# Nanobody design against a halobacterial Cdc6 C-terminal domain-containing protein

A leucine on a target helix lies at the heart of this binding site, surrounded by nanobody side chains. The target is a Cdc6 C-terminal domain-containing protein from Halobacteria, possibly just one domain of it. All structures here are computed, and the effects on binding are predicted from them rather than measured.

Target sequence: MQDELESLPTQSQLTLFSLLQLEAEGKTPCKRSDIYERYQLVANLIDTDIVSNRTIHDRISQLRLKGFIKHDERNDGIHGGSYYLYSLDIRQEIVENALQQSNARVSDLFEA

Starting nanobody: QVQLVESGGGLVQAGGSLRLSCAASGSISSIYRMGWYRQAPGKQRELVAAIYSDGSTKYADSVKGRFTISRDNAKNTVYLQMNSLKPGDTAVYYCNLADFAGGLLWFYWGQGTQVTVSS

Predicted starting complex, target first:
């Protein structure tokens, strides 16, 4: 589990960190668009490349298949379609520990 | 609780100048970065300028040479001097604080201040 987290590509780690922040703020379960909005702030803050919404959508799908995040399907009735709400599916401290040790860019998000 | 209070916005003619201020108060632990974002109608919020704890700065390409970010560490206040303003600078400007607390970065936002540049 932790080895798998540490080996994630940088952009997947930033996506996972974004969900971690939202969860610590009490803002999960949340939409994929909320994760992407937070991701853009995080990537900008540490001066990393900002990849497309489609790319982050794919990263979220991969993180879910690996068991790191989970989703619940919602339906807004006749006028809304189906959509998913996301939250962490592993303990916050496991994510924190793995991301702190992963690489120099991501470690900038944690206090030394 | 952390509070950010912006001031200095308003209406100005093209070529004019404005100076924005943002004072941060409350339970601030260890400031990593303070900065300014802006959002024009129908556009996504974008970074305008930032100043990091080590004093380094970052600017959007569209404002380089015209805008200057600075800070007063004693007052936890950041300033944005905006010169040679253009109609394209019209937006709501938001102060942003990234603060380290409890081992993580936390983001705080001001309520925003309107800047309108008339032609």
């Amino acid at each position: 589990m932790q080895d798998e987290l540490e080996s994630l590509p940088t952009q997947s780690q930033l996506t996972l960190f974004s969900l971690l922040q939202l969860e610590a703020e009490g803002k999960t379960p949340c939409k994929r668009s909320d994760i992407y909005e937070r991701y853009q702030l995080v990537a900008n803050l540490i001066d990393t490349d900002i990849v497309s919404n489609r790319t982050i959508h794919d990263r979220i799908s991969q993180l879910r298949l690996k068991g790191f995040i989970k989703h619940d399907e919602r339906n807004d009735g006749i006028h809304g379609g189906s959509y998913y709400l996301y939250s962490l599916d592993i303990r916050q401290e496991i994510v924190e520990n793995a991301l702190q040790q992963s690489n120099a860019r991501v470690s900038d998000l944690f206090e030394a | 609780q952390v509070q950010l209070v912006e001031s200095g916005g308003g209406l100005v003619q093209a070529g004019g100048s404005l100076r924005l201020s943002c004072a941060a108060s409350g339970s601030i632990s260890s400031i990593y970065r303070m900065g300014w974002y802006r959002q024009a109608p129908g556009k996504q919020r974008e970074l305008v300028a930032a100043i990091y704890s080590d004093g380094s700065t970052k600017y959007a390409d569209s404002v380089k040479g015209r805008f200057t970010i600075s800070r007063d560490n004693a007052k936890n206040t950041v300033y944005l001097q905006m010169n040679s303003l253009k109609p394209g600078d019209t937006a709501v400007y938001y102060c942003n604080l990234a603060d380290f607390a409890g081992g993580l970065l936390w983001f705080y936002w001001g309520q925003g201040t309107q800047v309108t540049v008339s032609s």

That leucine is Leu45, and its helix also carries Arg38, Leu41, Val42 and Asn44. The nanobody's CDR3 loop reaches beyond it to another target helix, around Gln21 and Glu25, and to the target's C-terminal end. Each mutant is made from the current lead, the best design so far, and compared with it. All replacements are in the binder.

## 1. p.Phe100Ile

With p.Phe100Ile in CDR3, predicted binding is much weaker. Phe100 rests against target Leu109, Phe110 and Glu111, whereas the mutant cannot be placed reliably on the target. Isoleucine is also hydrophobic, so its branched shape may be what fits poorly. The starting design remains the current lead.

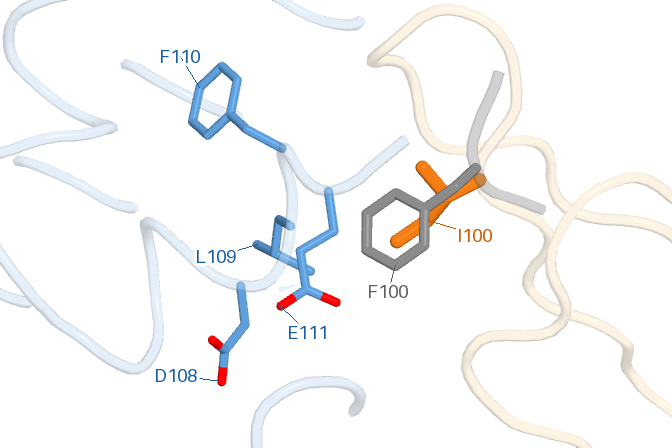
The p.Phe100Ile site, with the old side chain in gray, the new one in orange, and target Asp108, Leu109, Phe110 and Glu111 in blue. Dashes in these pictures mark polar contacts in a single prediction; the discussion ignores those that don't recur across predictions.

## 2. p.Phe107Asp

The CDR3 replacement p.Phe107Asp makes predicted binding far weaker. Phe107 lies against target Gln21, Arg38, Val42 and Leu45, and no dependable pose emerges with aspartate. A short, charged group probably cannot cover this partly hydrophobic surface and is costly to remove from water. Phe107 stays.

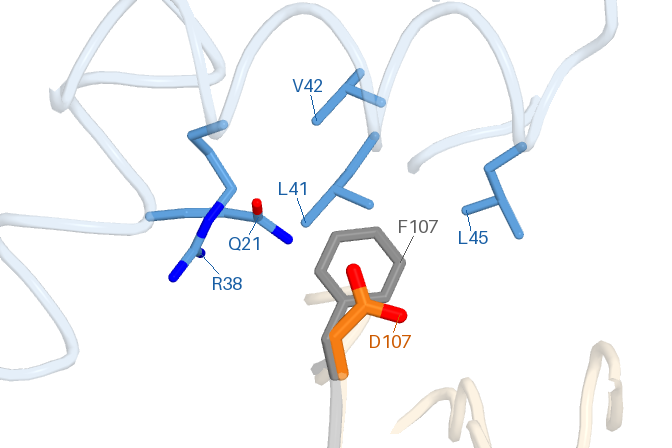
The p.Phe107Asp mutant laid onto the earlier design's pose, beside target Gln21, Arg38, Leu41, Val42 and Leu45.

## 3. p.Phe100Arg

For p.Phe100Arg, predicted binding is weaker. Arginine could in principle pair with the acidic residues near the target's C-terminus, but the mutant's placement is too uncertain to show this. A flexible, charged chain may substitute poorly for the ring that meets target Leu109 and Phe110. The replacement is dropped.

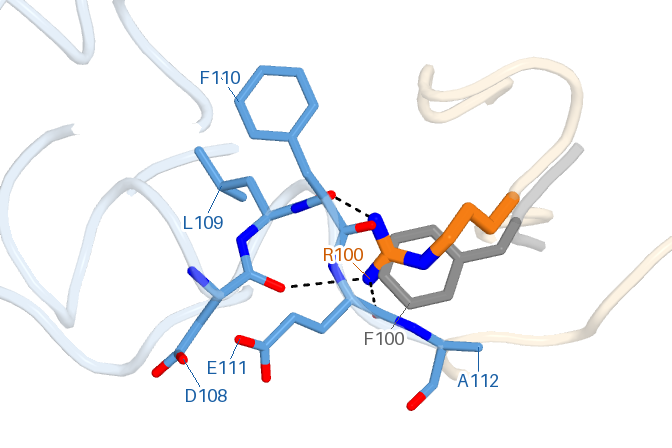
Close-up of p.Phe100Arg with target residues Asp108 through Ala112.

## 4. p.Arg33Trp

In CDR1, p.Arg33Trp gives stronger predicted binding. Arg33 hydrogen-bonds to target Asn44 and touches Leu45; tryptophan gives up the bond and lies against both. Its broad ring plausibly covers this helix face better. Elsewhere, binder Leu105 gains contact with target Phe17, while binder Trp106 and Phe107 lose target Ala24 and Gln21, respectively. This mutant becomes the current lead.

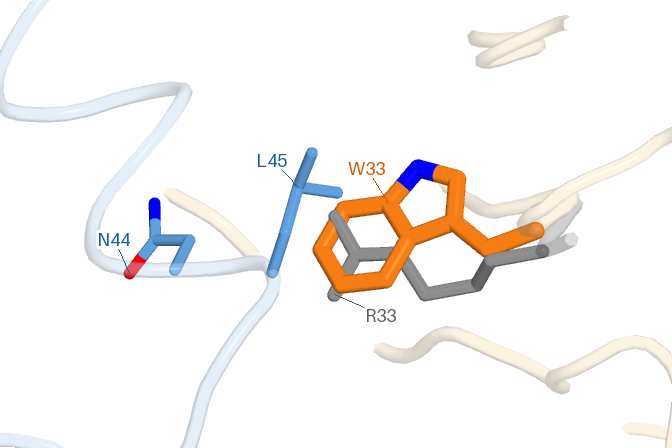
The p.Arg33Trp replacement next to target Asn44 and Leu45.

## 5. p.Tyr32Trp

Predicted binding is weaker with p.Tyr32Trp, also in CDR1. Tryptophan keeps the tyrosine's contacts with target Leu45 and Leu109 and adds Asp108. However, binder Leu47 comes away from target Asn44, and binder Tyr52 and Lys58 lose hydrogen bonds to the target backbone. The larger ring may shift the nanobody without offering enough in return. Tyr32 is kept.

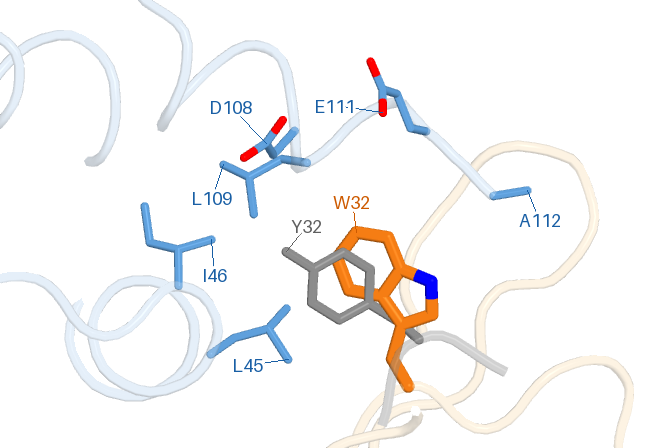
View of p.Tyr32Trp among target residues including Leu45, Asp108 and Leu109.

## 6. p.Trp33Asp

The p.Trp33Asp mutant has much weaker predicted binding. Trp33 covers target Asn44 and Leu45, and the aspartate version has no trustworthy modelled arrangement. Both tryptophan and the original arginine offer reach and some nonpolar surface to Leu45, which aspartate probably cannot match. The current lead retains Trp33.

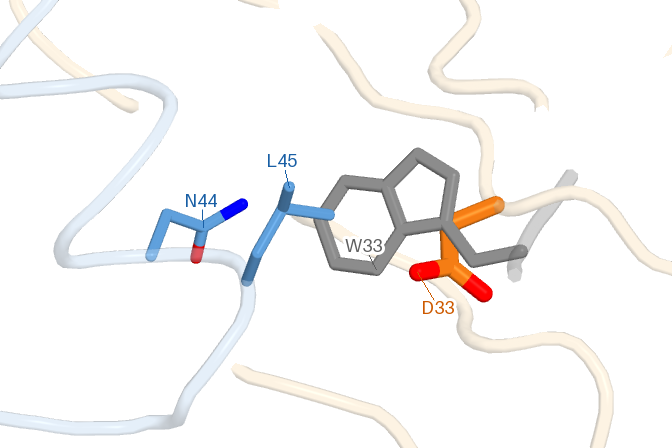
Target Asn44 and Leu45 alongside the binder's p.Trp33Asp replacement.

## 7. p.Ala98Leu

Introducing p.Ala98Leu in CDR3 leaves predicted binding far weaker. Alanine's methyl group already touches target Leu45, and with leucine the complex cannot be modelled with confidence. Crowding is a likely cause, since extra hydrophobic bulk helps only where there is room for it. Ala98 stays.

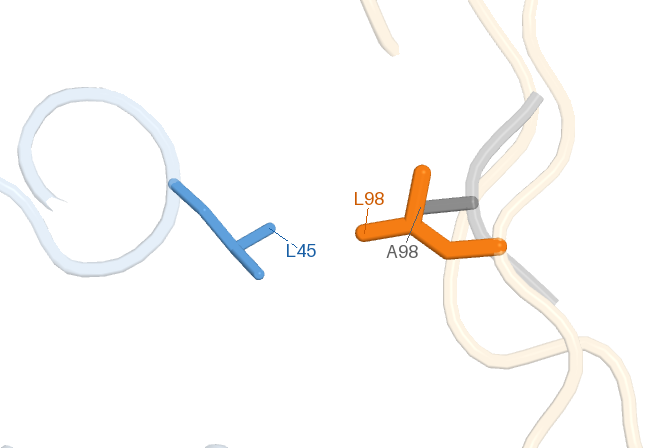
Close-up of p.Ala98Leu with target Leu45.

## 8. p.Phe100Pro

After p.Phe100Pro, predicted binding is about the same. Proline meets target Leu109 and Phe110, as phenylalanine does. Binder Trp33 loses target Asn44, and binder Tyr52 and Lys58 lose their hydrogen bonds to the target backbone, with no clear net cost. Aromaticity thus seems dispensable here: proline's compact ring may fit, or steady the loop, in a way isoleucine and arginine do not. The current lead keeps Phe100.

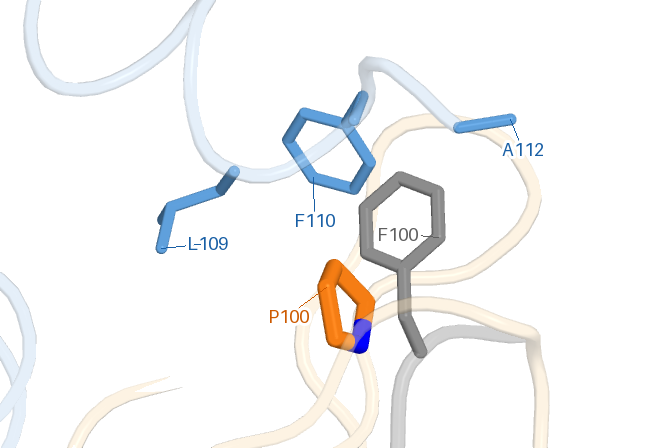
The p.Phe100Pro site with target Leu109, Phe110 and Ala112.

## 9. p.Leu104Asp

Predicted binding becomes much weaker with the CDR3 replacement p.Leu104Asp. Leu104 makes a hydrophobic contact with target Leu20, while the mutant's position on the target is uncertain. Aspartate removes nonpolar surface and may also be repelled by nearby target acids such as Glu25. It is not carried forward.

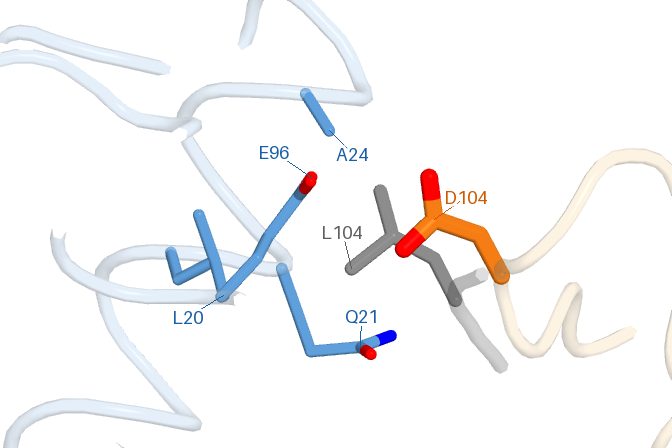
The p.Leu104Asp mutant superimposed on the earlier design's pose, with target Leu20, Gln21, Ala24 and Glu96.

## 10. p.Leu104His

With p.Leu104His, predicted binding is much stronger. In place of leucine's contact with target Leu20, histidine nestles against Gln21 and Glu25 and hydrogen-bonds to both. A ring with polar nitrogens appears well matched to this polar stretch of helix, even though binder Leu105 loses target Phe17 and Leu109. The current lead now carries Trp33 and His104.

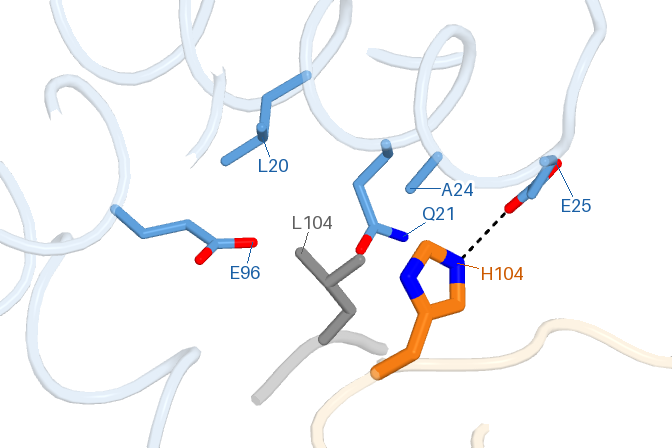
View of p.Leu104His beside target Leu20, Gln21, Ala24, Glu25 and Glu96.

## 11. p.Trp106Ile

The replacement p.Trp106Ile in CDR3 yields far weaker predicted binding. Trp106 leans on target Glu25, but isoleucine finds no lasting contact. Binder His104 also loses its hydrogen bonds to target Gln21 and Glu25, suggesting that the tryptophan helps position it. New contacts from binder Phe100 to target Leu109 and binder Leu105 to target Phe17 do not compensate. Trp106 is retained.

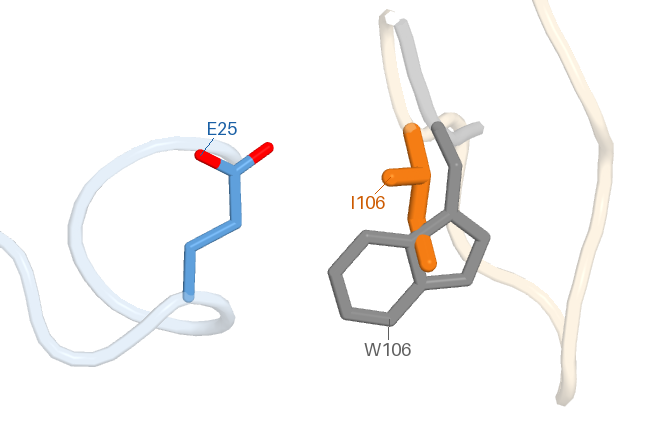
Close-up of p.Trp106Ile with target Glu25.

## 12. p.Ser53Asp

In CDR2, p.Ser53Asp makes predicted binding weaker. Neither residue touches the target consistently, and the one contact lost lies elsewhere, between binder Ala98 and target Leu45. The contacts do not readily explain this result. Ser53 stays.

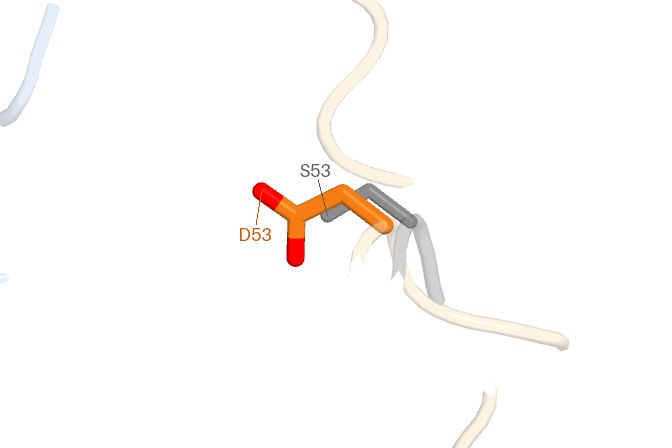
The p.Ser53Asp site, with no target residue near enough to be drawn.

## 13. p.Trp106Ser

Predicted binding is far weaker for p.Trp106Ser. Serine does not maintain tryptophan's contact with target Glu25. Binder His104 no longer lies against Glu25 either, and binder Tyr52 loses its packing with target Leu45, although binder Phe100 gains target Leu109. Smaller residues both polar and nonpolar fare badly, which points to the large ring as a support for this part of CDR3. The current lead is unchanged.

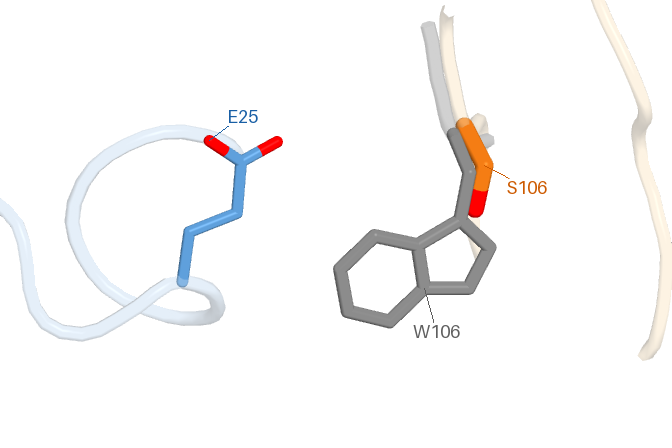
Target Glu25 beside the binder's p.Trp106Ser replacement.

## 14. p.His104Asn

The p.His104Asn mutant shows much weaker predicted binding. Histidine packs against and hydrogen-bonds to target Gln21 and Glu25, whereas asparagine only grazes Gln21 and Ala24. The ability to form hydrogen bonds seems insufficient without the ring's reach and shape. His104 is kept.

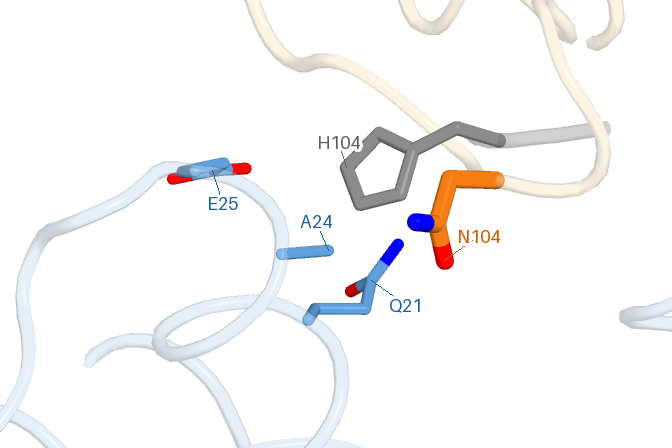
The p.His104Asn site with target Gln21, Ala24 and Glu25.

## 15. p.His104Pro

With p.His104Pro, predicted binding is again much weaker. Proline has no side-chain group for bonding to target Gln21 or Glu25 and sits against Phe17 and Phe110 instead. Binder Leu105 gains packing and a backbone hydrogen bond with target Leu109, and binder Trp106 reaches target Ala24. Meanwhile, binder Tyr37, Leu47 and Tyr52 lose interactions with target Asn44 or Leu45. The altered pose apparently sacrifices more than it gains, and His104 stays.

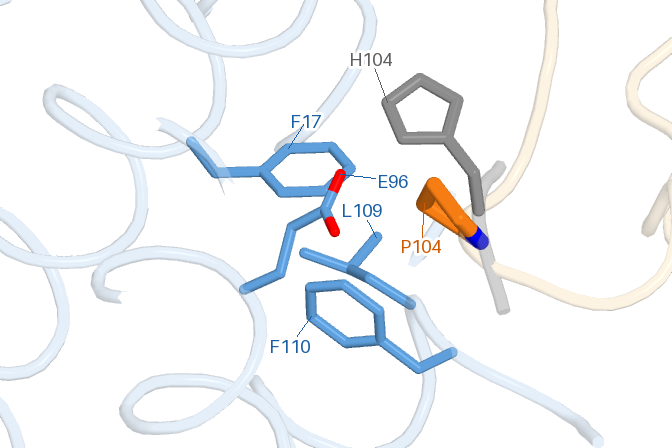
View of p.His104Pro with the old binder laid onto the new pose, near target Phe17, Glu96, Leu109 and Phe110.

## 16. p.Phe107Asn

Far weaker predicted binding follows p.Phe107Asn. In the current lead, Phe107 covers target Arg38, Leu41 and Leu45; the mutant has no reliable placement. Since neutral asparagine fares badly, as aspartate does, loss of the large hydrophobic ring explains both better than charge alone. Phe107 remains.

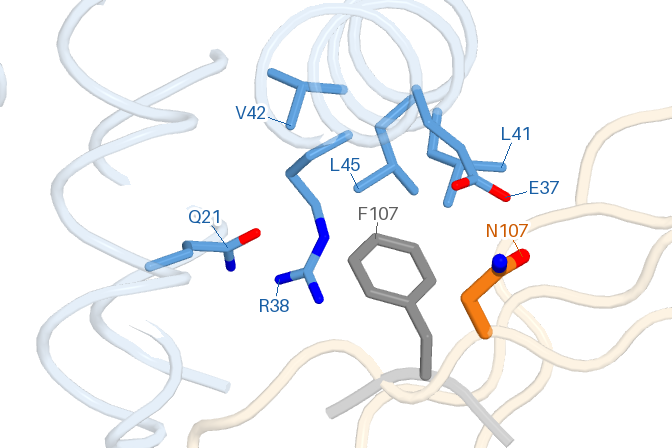
Close-up of p.Phe107Asn among target residues including Arg38, Leu41, Val42 and Leu45.

## 17. p.Lys58His

The CDR2 replacement p.Lys58His gives weaker predicted binding. Lys58 forms a salt bridge with target Asp47 and a hydrogen bond to the backbone of Asn44. Histidine hardly reaches Asp47, probably because it is shorter and mostly uncharged. Binder Leu105 also loses its backbone hydrogen bond to target Gln21. The lysine is retained.

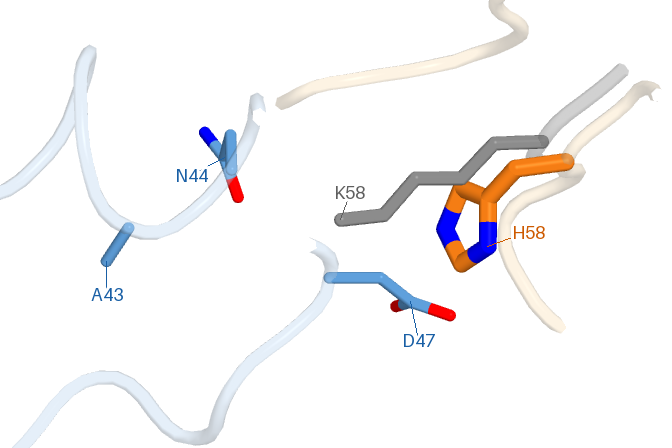
The p.Lys58His replacement near target Ala43, Asn44 and Asp47.

## 18. p.Tyr32Lys

Predicted binding is stronger with p.Tyr32Lys. Where tyrosine rests on target Leu45, lysine forms a salt bridge with Asp108 and hydrogen-bonds to the backbones of Asp108 and Glu111. A flexible, positive side chain seems to suit this acidic end better than tyrosine or tryptophan. Binder Leu105 regains target Phe17, while binder Ala98 loses target Leu45, and binder Tyr52 and Lys58 lose hydrogen bonds to the backbones of target Leu45 and Asn44. This mutant becomes the current lead.

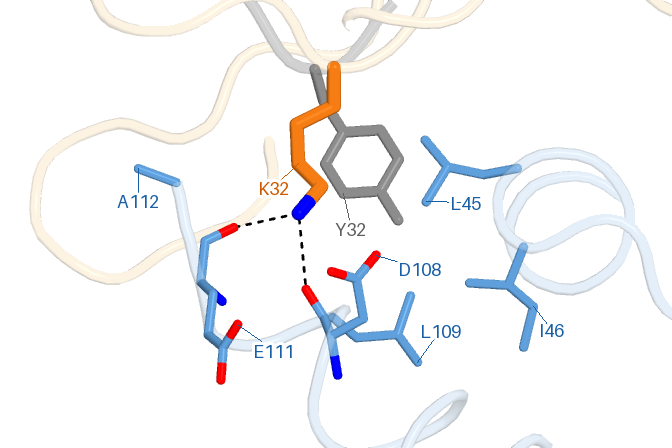
View of p.Tyr32Lys among target residues including Leu45, Asp108 and Glu111.

## 19. p.Ser30Asn

In CDR1, p.Ser30Asn leaves predicted binding essentially unchanged. Serine just brushes target Ala112, and asparagine settles against it. A little more contact with the last residue of the target chain probably adds little. Ser30 is kept.

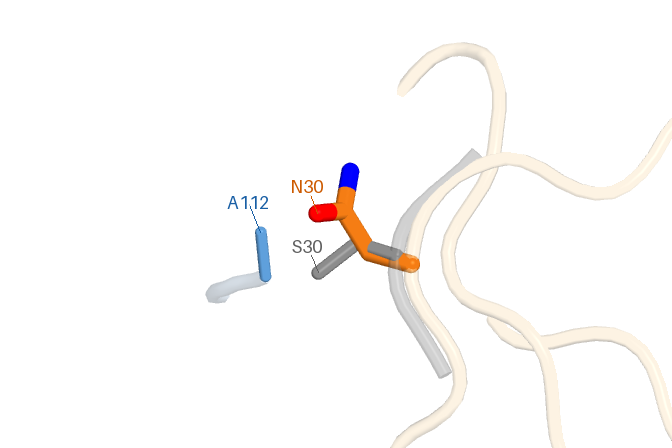
Close-up of p.Ser30Asn with target Ala112.

## The final design

The best design overall is mutant 18, which carries p.Tyr32Lys, p.Arg33Trp and p.Leu104His. Its predicted binding is much stronger than that of the starting nanobody, and its interface is modelled with confidence.

Final nanobody: QVQLVESGGGLVQAGGSLRLSCAASGSISSIKWMGWYRQAPGKQRELVAAIYSDGSTKYADSVKGRFTISRDNAKNTVYLQMNSLKPGDTAVYYCNLADFAGGHLWFYWGQGTQVTVSS

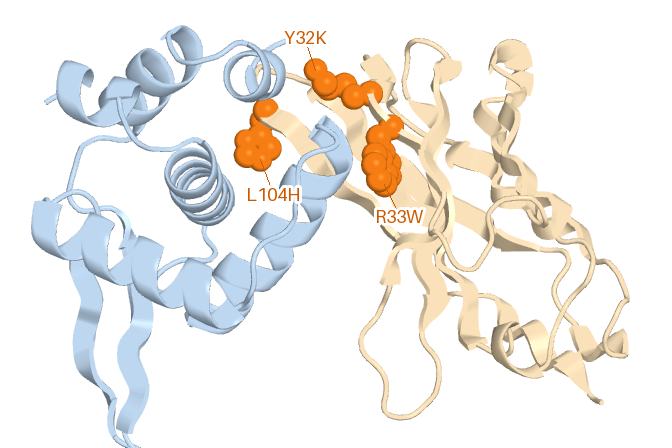
The whole final complex, with the target in pale blue, the binder in pale orange and the side chains that differ from the start as orange spheres.

## What this target wants from a binder

The predictions favor broad, largely aromatic cover for the target helix bearing Leu41, Asn44 and Leu45. Binder Trp33 and Phe107 supply it, and a small alanine is preferred to leucine at position 98. Binder Tyr37, Leu47, Tyr52, Leu105 and Trp109 also line this helix, although no mutant tests them.

Around that core, the predictions favor matched polar partners: binder His104 for target Gln21 and Glu25, with Trp106 as its likely support, and lysines at binder positions 32 and 58 for target Asp108 and Asp47. Binder position 100, by the target's C-terminal end, accepts phenylalanine or proline.

On the same computed evidence, a binder should avoid short polar residues at 33 and 107, tryptophan at 32, aspartate at 53, histidine at 58, isoleucine or arginine at 100, and smaller side chains in place of Trp106. At 104, leucine, aspartate, asparagine and proline all fall well short of histidine, whose ring both packs against the target and hydrogen-bonds to it.